User: The target is a CheW-like domain-containing protein from Burkholderiales.

Target sequence: MTSPPLDEAGAAPPPATRFAARLGGLGVVLPAGTPLEFVADAAIYPLPLAPARVAGLMQLRGQPLVVLDASARSAGAAAIDRRDVLVVGRPPQASALLVDGPPRPLVDGQWHPTRDARPDCAFASALDVAGGEPGASRAAGEALYEVDPERLFEALVRS

Starting binder: MKKLIKKLKKKLKFSSSMYGLMIYLLDHLFDKDEELKEEIEEKKEEGDEEEAKELEELLKQLKKSIKKFFKFASKNKELDEIFGDYWEEYKKEE

Here is the predicted structure of the unmutated complex.
């Protein structure tokens, strides 16, 4: 008779941590399990005459990425000293976003729905809404909006 | 240039989840290329040589952006398979 409980179940992966990031001055929350990589002070190659929403091109370990600037609302976007980038998705299907600082993990129970109004931003159509009107959740007094990454990129290129 | 983008969009369904951002960027750069070429011709026909020269300098900058786009694409095997022939076609039309 073999020893019955010798199969250690491979450890089930822990539930994926959700992350919040600041994008265009707005706190957003990415879906659990979204591949994310933060790159501080990224080397971004600007492209003259590219769309204002395109900050430029970068490489991440040999993978080329288009870097988008969600805060570019008008022509003539200012030169940006910030080069913090959040890479969303898995290369080569990844896209990159300029962000205000590193993403932060959200602790279970720290955020909850509230009735804040839908923000007026370039990617408002990409904000996820639980149960109707676009709403916020709050953590530490900051309004956070769930966002669908695919819709986010679509909204940015269409606006 | 619009023929090249149209071929590329047909070959690949445009999607933000695949390579849609790169197609979006290239489409814009090619549109600007066509716009500048038309504007330069118009200014030359009007005899406005100074403005035509300014526009030609912008076109030089734009061509650098297009070249850089293709150089970045060539560093990824899947992207090179998608965009490499279009780079060669673009060079022929210069």
């Amino acid at each position: 008779m073999t020893s019955p409980p010798l199969d250690e179940a491979g450890a089930a992966p822990p539930p994926a941590t959700r992350f919040a990031a600041r994008l265009g001055g707005l706190g957003v929350v990415l879906p659990a399990g979204t591949p994310l990589e933060f790159v501080a002070d990224a080397a971004i190659y600007p492209l003259p005459l590219a769309p204002a929403r395109v900050a430029g091109l970068m490489q991440l370990r040999g993978q080329p990425l288009v870097v988008l600037d969600a805060s570019a609302r008008s022509a003539g976007a200012a030169a940006i000293d910030r080069r913090d980038v959040l890479v969303v998705g898995r290369p080569p299907q990844a896209s990159a976003l300029l962000v205000d600082g590193p993403p932060r993990p959200l602790v279970d129970g720290q955020w909850h729905p509230t009735r804040d109004a839908r923000p007026d931003c370039a990617f408002a159509s990409a904000l996820d809404v639980a149960g109707g009107e676009p709403g916020a959740s709050r953590a530490a007094g900051e309004a956070l909006y769930e966002v669908d990454p695919e819709r986010l990129f679509e909204a940015l290129v269409r606006s | 240039m619009k023929k090249l983008i149209k071929k590329l969009k047909k070959k690949l369904k445009f999607s933000s989840s695949m390579y849609g951002l790169m197609i979006y960027l290239l489409d814009h750069l090619f549109d600007k290329d066509e716009e500048l070429k038309e504007e330069i011709e118009e200014k030359k026909e009007e005899g406005d040589e100074e403005e035509a020269k300014e526009l030609e300098e912008l076109l030089k900058q734009l061509k650098k952006s297009i070249k850089k786009f293709f150089k970045f694409a060539s560093k990824n095997k899947e992207l090179d398979e998608i965009f490499g022939d279009y780079w060669e076609e673009y060079k022929k039309e210069e």

Reply: All structures and outcomes here are computed predictions, not laboratory measurements.

User: The first candidate changes the binder, with leucine in place of Ser17, lysine in place of Glu78, and glutamate in place of both Ser65 and Leu79. Ser17 grazes target Gln93, Ser65 hydrogen-bonds to the backbone of target Pro48, and Leu79 touches target Pro64. Does this reduce affinity?

Reply: No, predicted affinity seems steady, so the starting binder remains the template. Leu17 reaches target Phe153, and Glu65 bonds to the backbone of target Leu49 instead. Binder Tyr19 leaves target Pro92, so gains and losses may cancel.

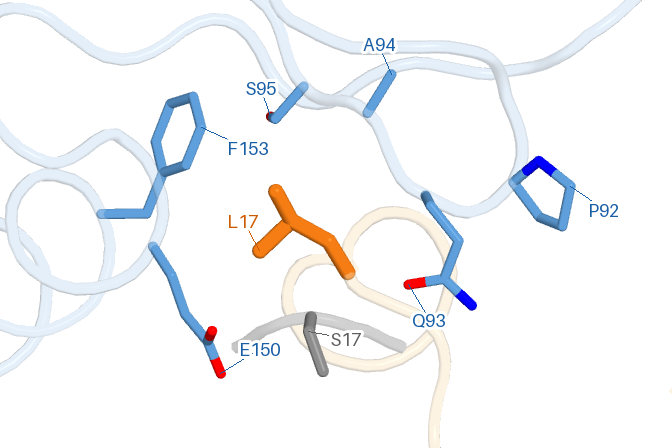
Leucine in place of Ser17 near target Gln93 and Phe153, with the old side chain gray, the new orange and the target blue. Throughout, dashed lines are the polar contacts of just the one model drawn; a bond that most other predictions lack is treated as absent in the text.

User: Statement: tryptophan in place of Leu62, which touches target Leu49, and arginine in place of Lys68, which touches target Tyr45 and Leu47, would impair recognition. True?

Reply: True, predicted recognition is greatly impaired. Trp62 reaches target Ala50, but binder Leu29 loses it, and Arg68 misses Tyr45. The large ring may crowd this loop.

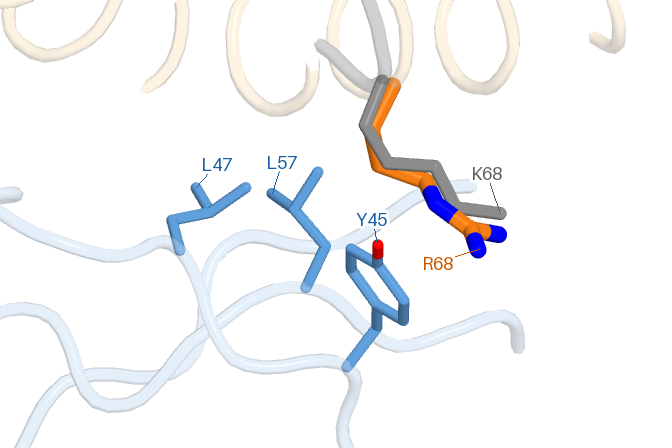
Arginine in place of Lys68, beside target Tyr45 and Leu47.

User: Take tyrosine in place of Ser16, which brushes target Glu150 and Phe153, and valine in place of Ser65. Is this an improvement?

Reply: No, a predicted regression. Tyr16 settles against target Val88, Glu150 and Phe153, but valine cannot make serine's hydrogen bond to target Pro48, which may outweigh that gain.

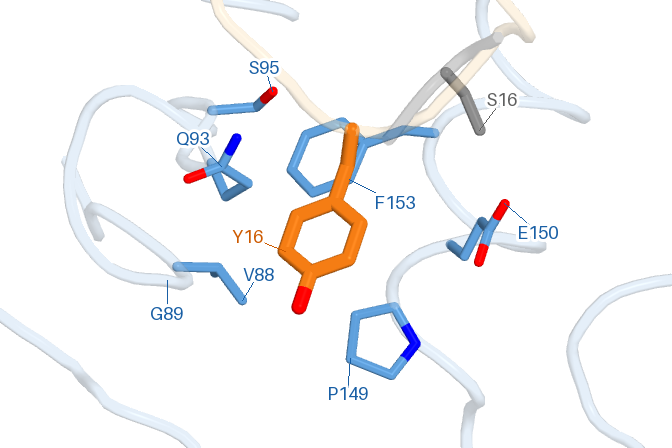
Tyrosine in place of Ser16, near target Val88, Glu150 and Phe153.

User: Next come glutamate in place of Tyr19, glycine in place of Leu25, tryptophan in place of Phe72 and arginine in place of Lys75. Leu25 contacts target Leu47 and Val54, while Phe72 lies against target Tyr45, Leu57, Met58, Gln59 and Pro64. Does affinity fall?

Reply: Yes, predicted affinity drops sharply, and no reliable binding arrangement emerges. Glycine removes a hydrophobic side chain and tends to destabilize helices, and tryptophan may overfill the phenylalanine site, though neither is tested alone.

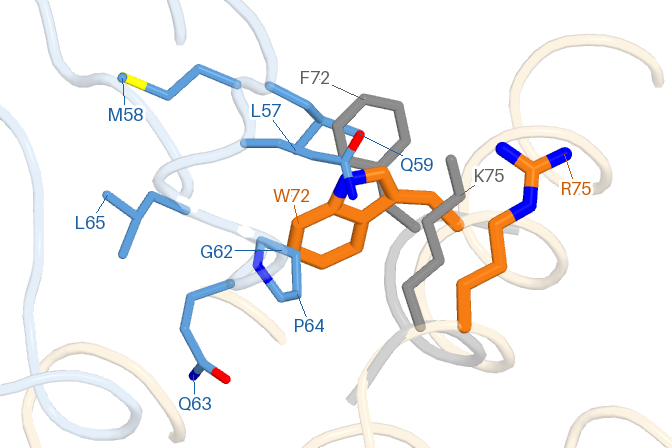
Tryptophan in place of Phe72 and arginine in place of Lys75, overlaid on the template's pose near target Leu57, Gln59 and Pro64.

User: Statement: asparagine in place of Ser16, valine in place of Lys68, and tryptophan in place of both Leu21 and Leu25 would impair recognition. Leu21 touches target Val66. True?

Reply: True, modelled recognition suffers badly. Both tryptophans reach more of the target, but binder Phe72 loses target Met58 and Gln59, and binder Leu29 loses target Ala50. The extra bulk may push neighboring side chains out of position.

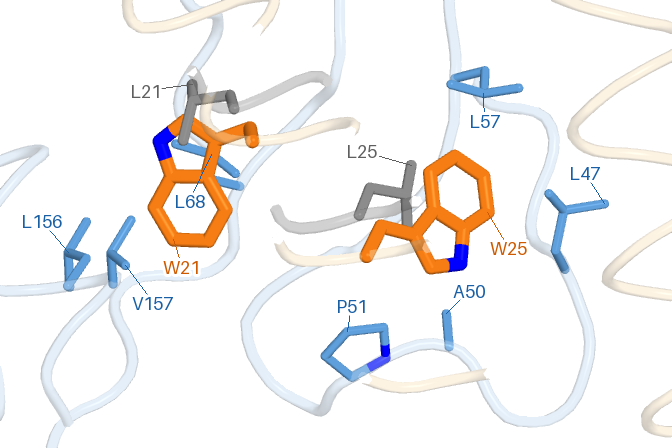
Tryptophan in place of Leu21 and Leu25, near target Leu47, Leu57 and Val157.

User: What about lysine in place of Ser16, valine in place of Tyr24, leucine in place of Glu78 and tryptophan in place of Leu79? Tyr24 rests on target Pro51 and Val157, and Glu78 has no lasting contact. An improvement?

Reply: No; predicted binding is neither better nor worse. Val24 loses Pro51, while Leu78 and Trp79 reach target Pro92, perhaps compensating.

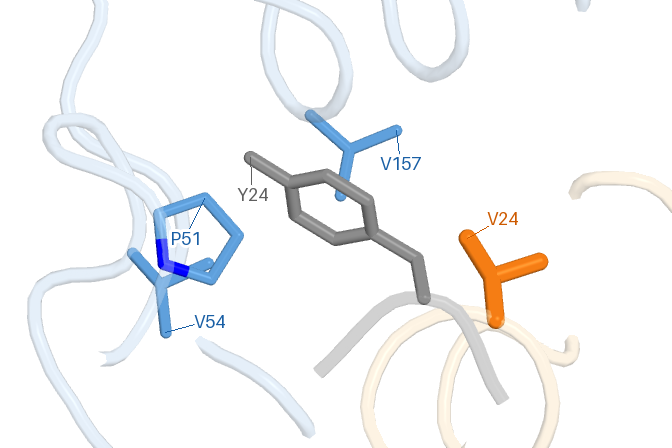
Valine in place of Tyr24, near target Pro51 and Val157.

User: Does leucine in place of Tyr19, which touches target Pro92, with methionine in place of Glu78, reduce affinity?

Reply: No, computed affinity holds steady. Neither new residue keeps a target contact, suggesting that Tyr19 contributes little.

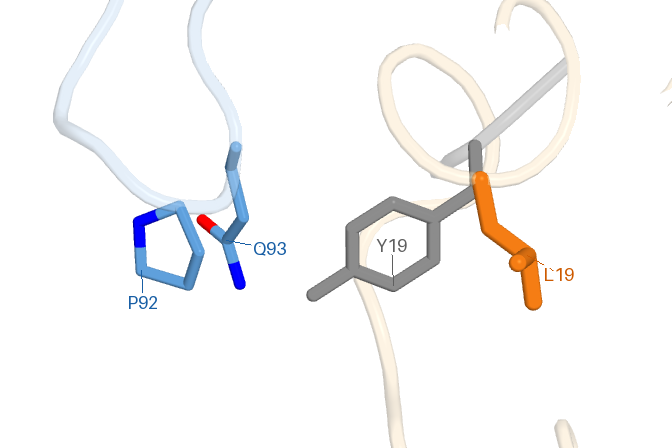
Leucine in place of Tyr19, near target Pro92 and Gln93.

User: Statement: valine in place of Leu29, alanine in place of Ser65, glutamate in place of Lys68 and leucine in place of Phe72 would impair recognition. Leu29 touches target Ala50. True?

Reply: True, predicted recognition is far poorer. Val29 loses Ala50, Ala65 lacks the hydrogen bond, and Glu68 leaves the target. Leu72 keeps only target Gln59 and Pro64, probably covering that surface less well than a flat ring.

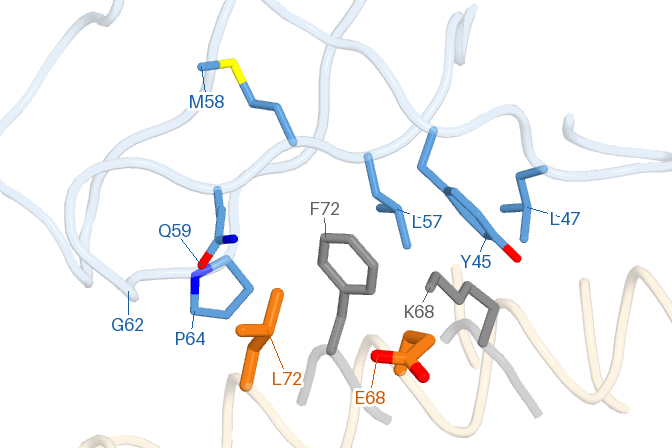
Leucine in place of Phe72 and glutamate in place of Lys68, near target Tyr45, Leu57 and Pro64.

User: Consider phenylalanine in place of both Tyr24 and Leu58, valine in place of Leu29 and lysine in place of Ser65. Leu58 only skims target Leu49. Is binding improved?

Reply: No, a large predicted regression, with no dependable docked structure. The cause is unclear, though changes at binder positions 29, 58 and 65 could all disturb the fit around the target's Leu47 to Ala50 loop.

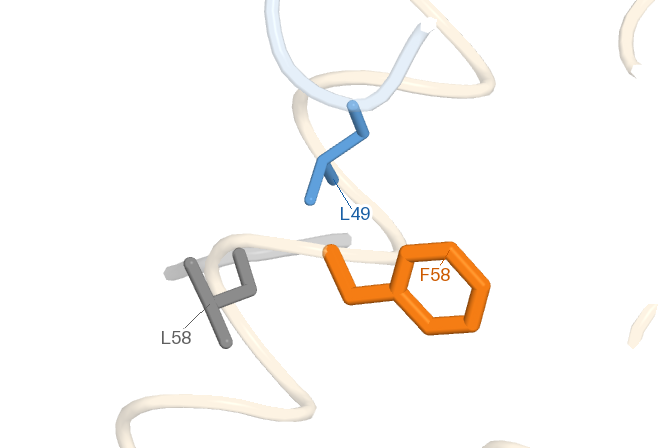
Phenylalanine in place of Leu58, overlaid on the template's pose beside target Leu49.

User: Now take tyrosine in place of Ser16, asparagine in place of Ser17, and leucine in place of both His28 and Asn76. His28 hydrogen-bonds to the target's Leu49 backbone and touches Ala50 and Pro51; Asn76 touches target Pro64. Does affinity decrease?

Reply: Yes, it is predicted to decrease. Tyr16 again reaches target Phe153, but Leu28 keeps only Pro51. Losing histidine's hydrogen bond is a plausible cost.

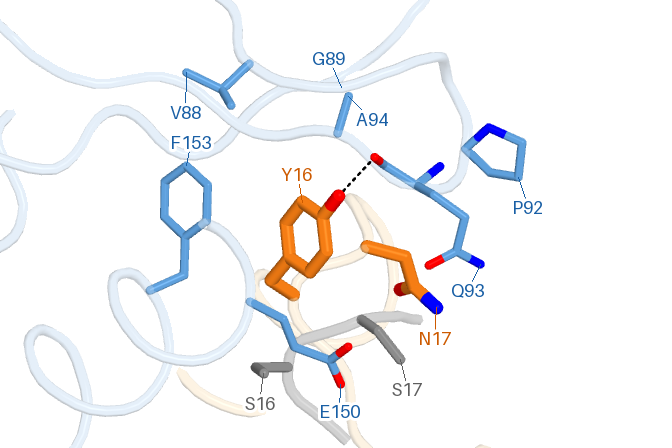
Tyrosine in place of Ser16 and asparagine in place of Ser17, near target Gln93 and Phe153.

User: Statement: isoleucine in place of Leu25, aspartate in place of Phe72, glycine in place of Lys75 and glutamine in place of Glu78 would impair recognition. Lys75 just brushes target Gln59 and Gly62. True?

Reply: True, and severely so in the prediction. Ile25 shifts from target Leu47 toward Val66, and binder Ser65 loses its hydrogen bond. Asp72 hardly meets the target, probably because a short, charged side chain suits that largely hydrophobic patch poorly.

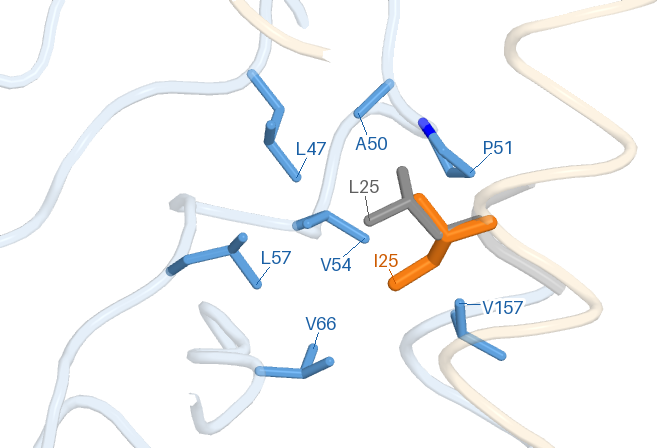
Isoleucine in place of Leu25, near target Leu47, Val54 and Val66.

User: Does asparagine in place of Tyr19, with isoleucine in place of Leu21, improve on their contacts with target Pro92 and Val66?

Reply: No; modelled binding is about the same. Asn19 loses contact, while Ile21 keeps Val66 and adds target Leu68. A similarly sized hydrophobic residue seems acceptable there.

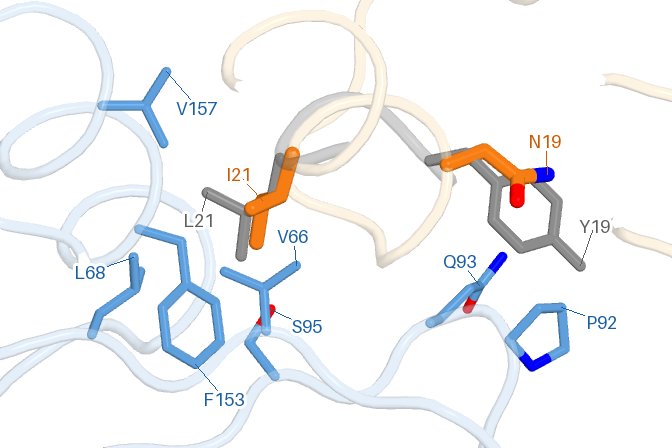
Isoleucine in place of Leu21 and asparagine in place of Tyr19, near target Val66, Leu68 and Pro92.

User: Does arginine in place of Leu36, which grazes target Leu49, with aspartate in place of Ser65, reduce affinity?

Reply: Yes, expected affinity falls. Arg36 makes no lasting contact, Asp65 bonds to the target's Leu49 backbone rather than Pro48, and binder Leu29 loses target Ala50. Glu65 made the same switch without a net penalty, so that alone does not explain it.

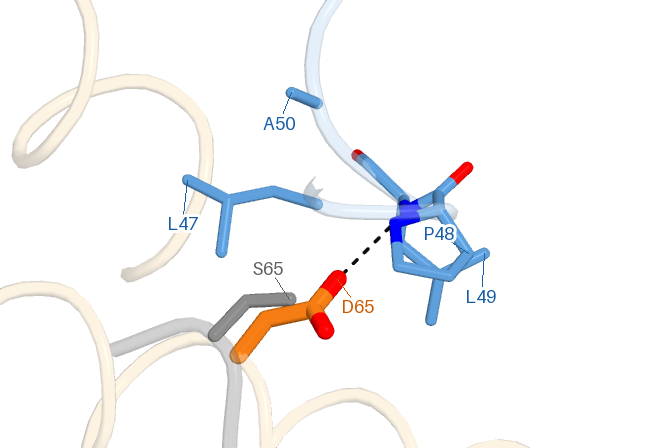
Aspartate in place of Ser65, beside target Leu47, Pro48 and Leu49.

User: Statement: tyrosine in place of Ser16, with isoleucine in place of Met18, which only skims target Pro92, would impair recognition. True?

Reply: Not true; predicted recognition improves, and this candidate becomes the template. Tyr16 lies against target Gln93, Ala94, Pro149, Glu150 and Phe153 and hydrogen-bonds to the Val88 backbone. Ile18 meets target Gln63, Leu65 and Pro92, with a backbone hydrogen bond to Pro92. Unlike the earlier Tyr16 candidates, this one retains binder Ser65 and His28, so it probably adds contacts without sacrificing any important ones. Neither change can take sole credit.

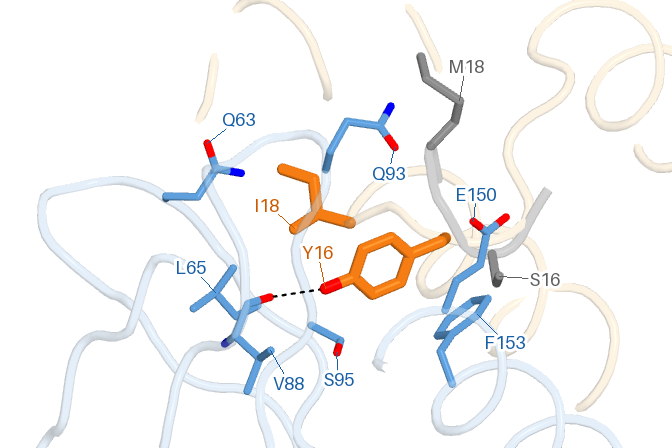
Tyrosine in place of Ser16 and isoleucine in place of Met18, near target Leu65, Val88 and Phe153.

User: On that template, take arginine in place of Phe14, alanine in place of Tyr24, isoleucine in place of Leu29 and phenylalanine in place of Leu79. Phe14 grazes target Gln93, and Tyr24 now also bonds to the target's Val157 backbone. An improvement?

Reply: No, a steep predicted regression. Ala24 scarcely reaches Val157, Ile29 loses target Ala50, and Phe79 leaves target Pro64. These losses probably add up.

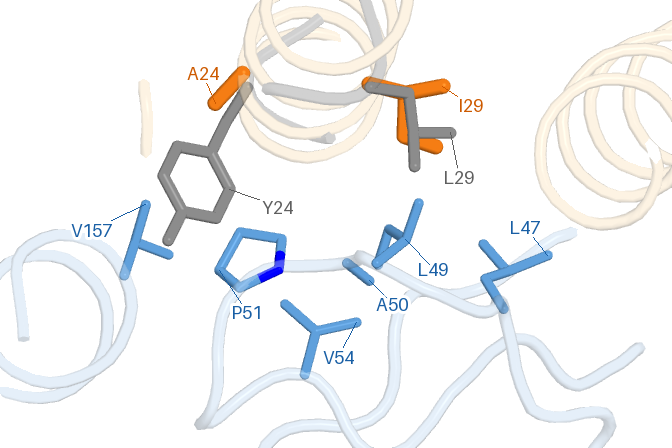
Alanine in place of Tyr24 and isoleucine in place of Leu29, near target Ala50, Pro51 and Val157.

User: Take arginine in place of Leu4, glutamine in place of Leu58, leucine in place of Lys68 and aspartate in place of Asn76. Leu4 has no lasting target contact; Lys68 touches target Leu47, and Asn76 target Pro64. Does affinity decrease?

Reply: No, predicted affinity increases, and these changes are kept. Leu68 and Asp76 keep the same partners, so contacts do little to explain the gain. Leucine may suit hydrophobic Leu47 better than lysine does, but that change is not isolated.

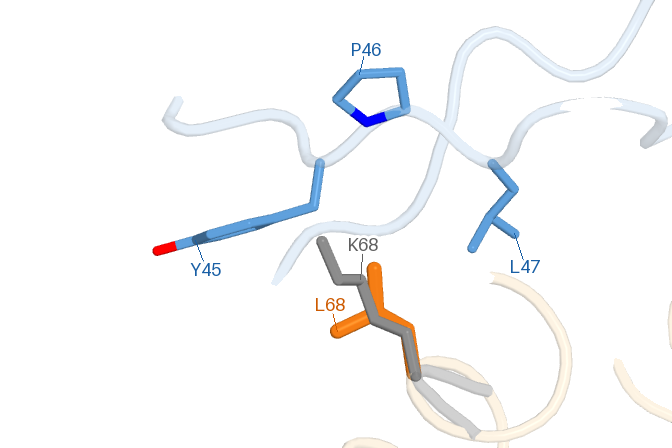
Leucine in place of Lys68, beside target Tyr45 and Leu47.

User: Which design is best overall, and what does this target want?

Reply: That last candidate, which combines Tyr16 and Ile18 with Arg4, Gln58, Leu68 and Asp76, is predicted to bind best.

Final binder: MKKRIKKLKKKLKFSYSIYGLMIYLLDHLFDKDEELKEEIEEKKEEGDEEEAKELEEQLKQLKKSIKLFFKFASKDKELDEIFGDYWEEYKKEE

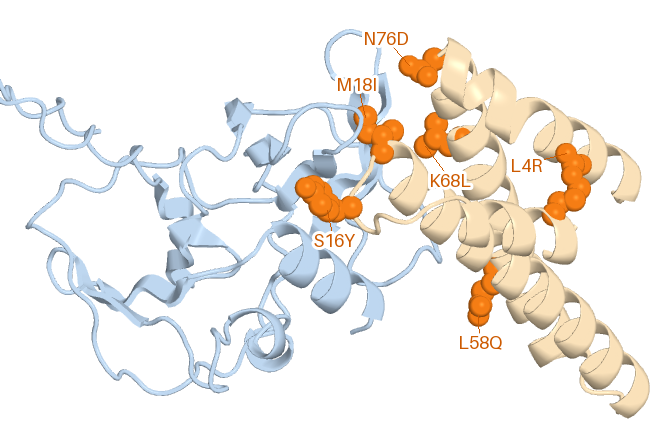
The final complex, with the target pale blue, the binder pale orange and side chains that differ from the start as orange spheres.

The predictions favor a closely fitted hydrophobic interface, though most evidence comes from combined changes. On the binder, they favor phenylalanine at 72 against target Tyr45, Leu57, Met58 and Pro64, leucine at 25 against target Leu47 and Val54, and leucine at 29 against target Ala50. Every candidate altering one of these fares far worse.

They also favor binder His28 and Ser65, which hydrogen-bond to the backbone of the target's Pro48 and Leu49 loop. Tyr16 paired with Ile18 extends the interface to target Phe153 and Pro92, while medium-sized hydrophobic residues suit binder positions 21, 62 and 68. Positions 19 and 78 appear tolerant. The predictions argue against tryptophan at 21, 25 or 62, a small or charged residue at 72, and trading the loop's hydrogen bonds for extra hydrophobic contact.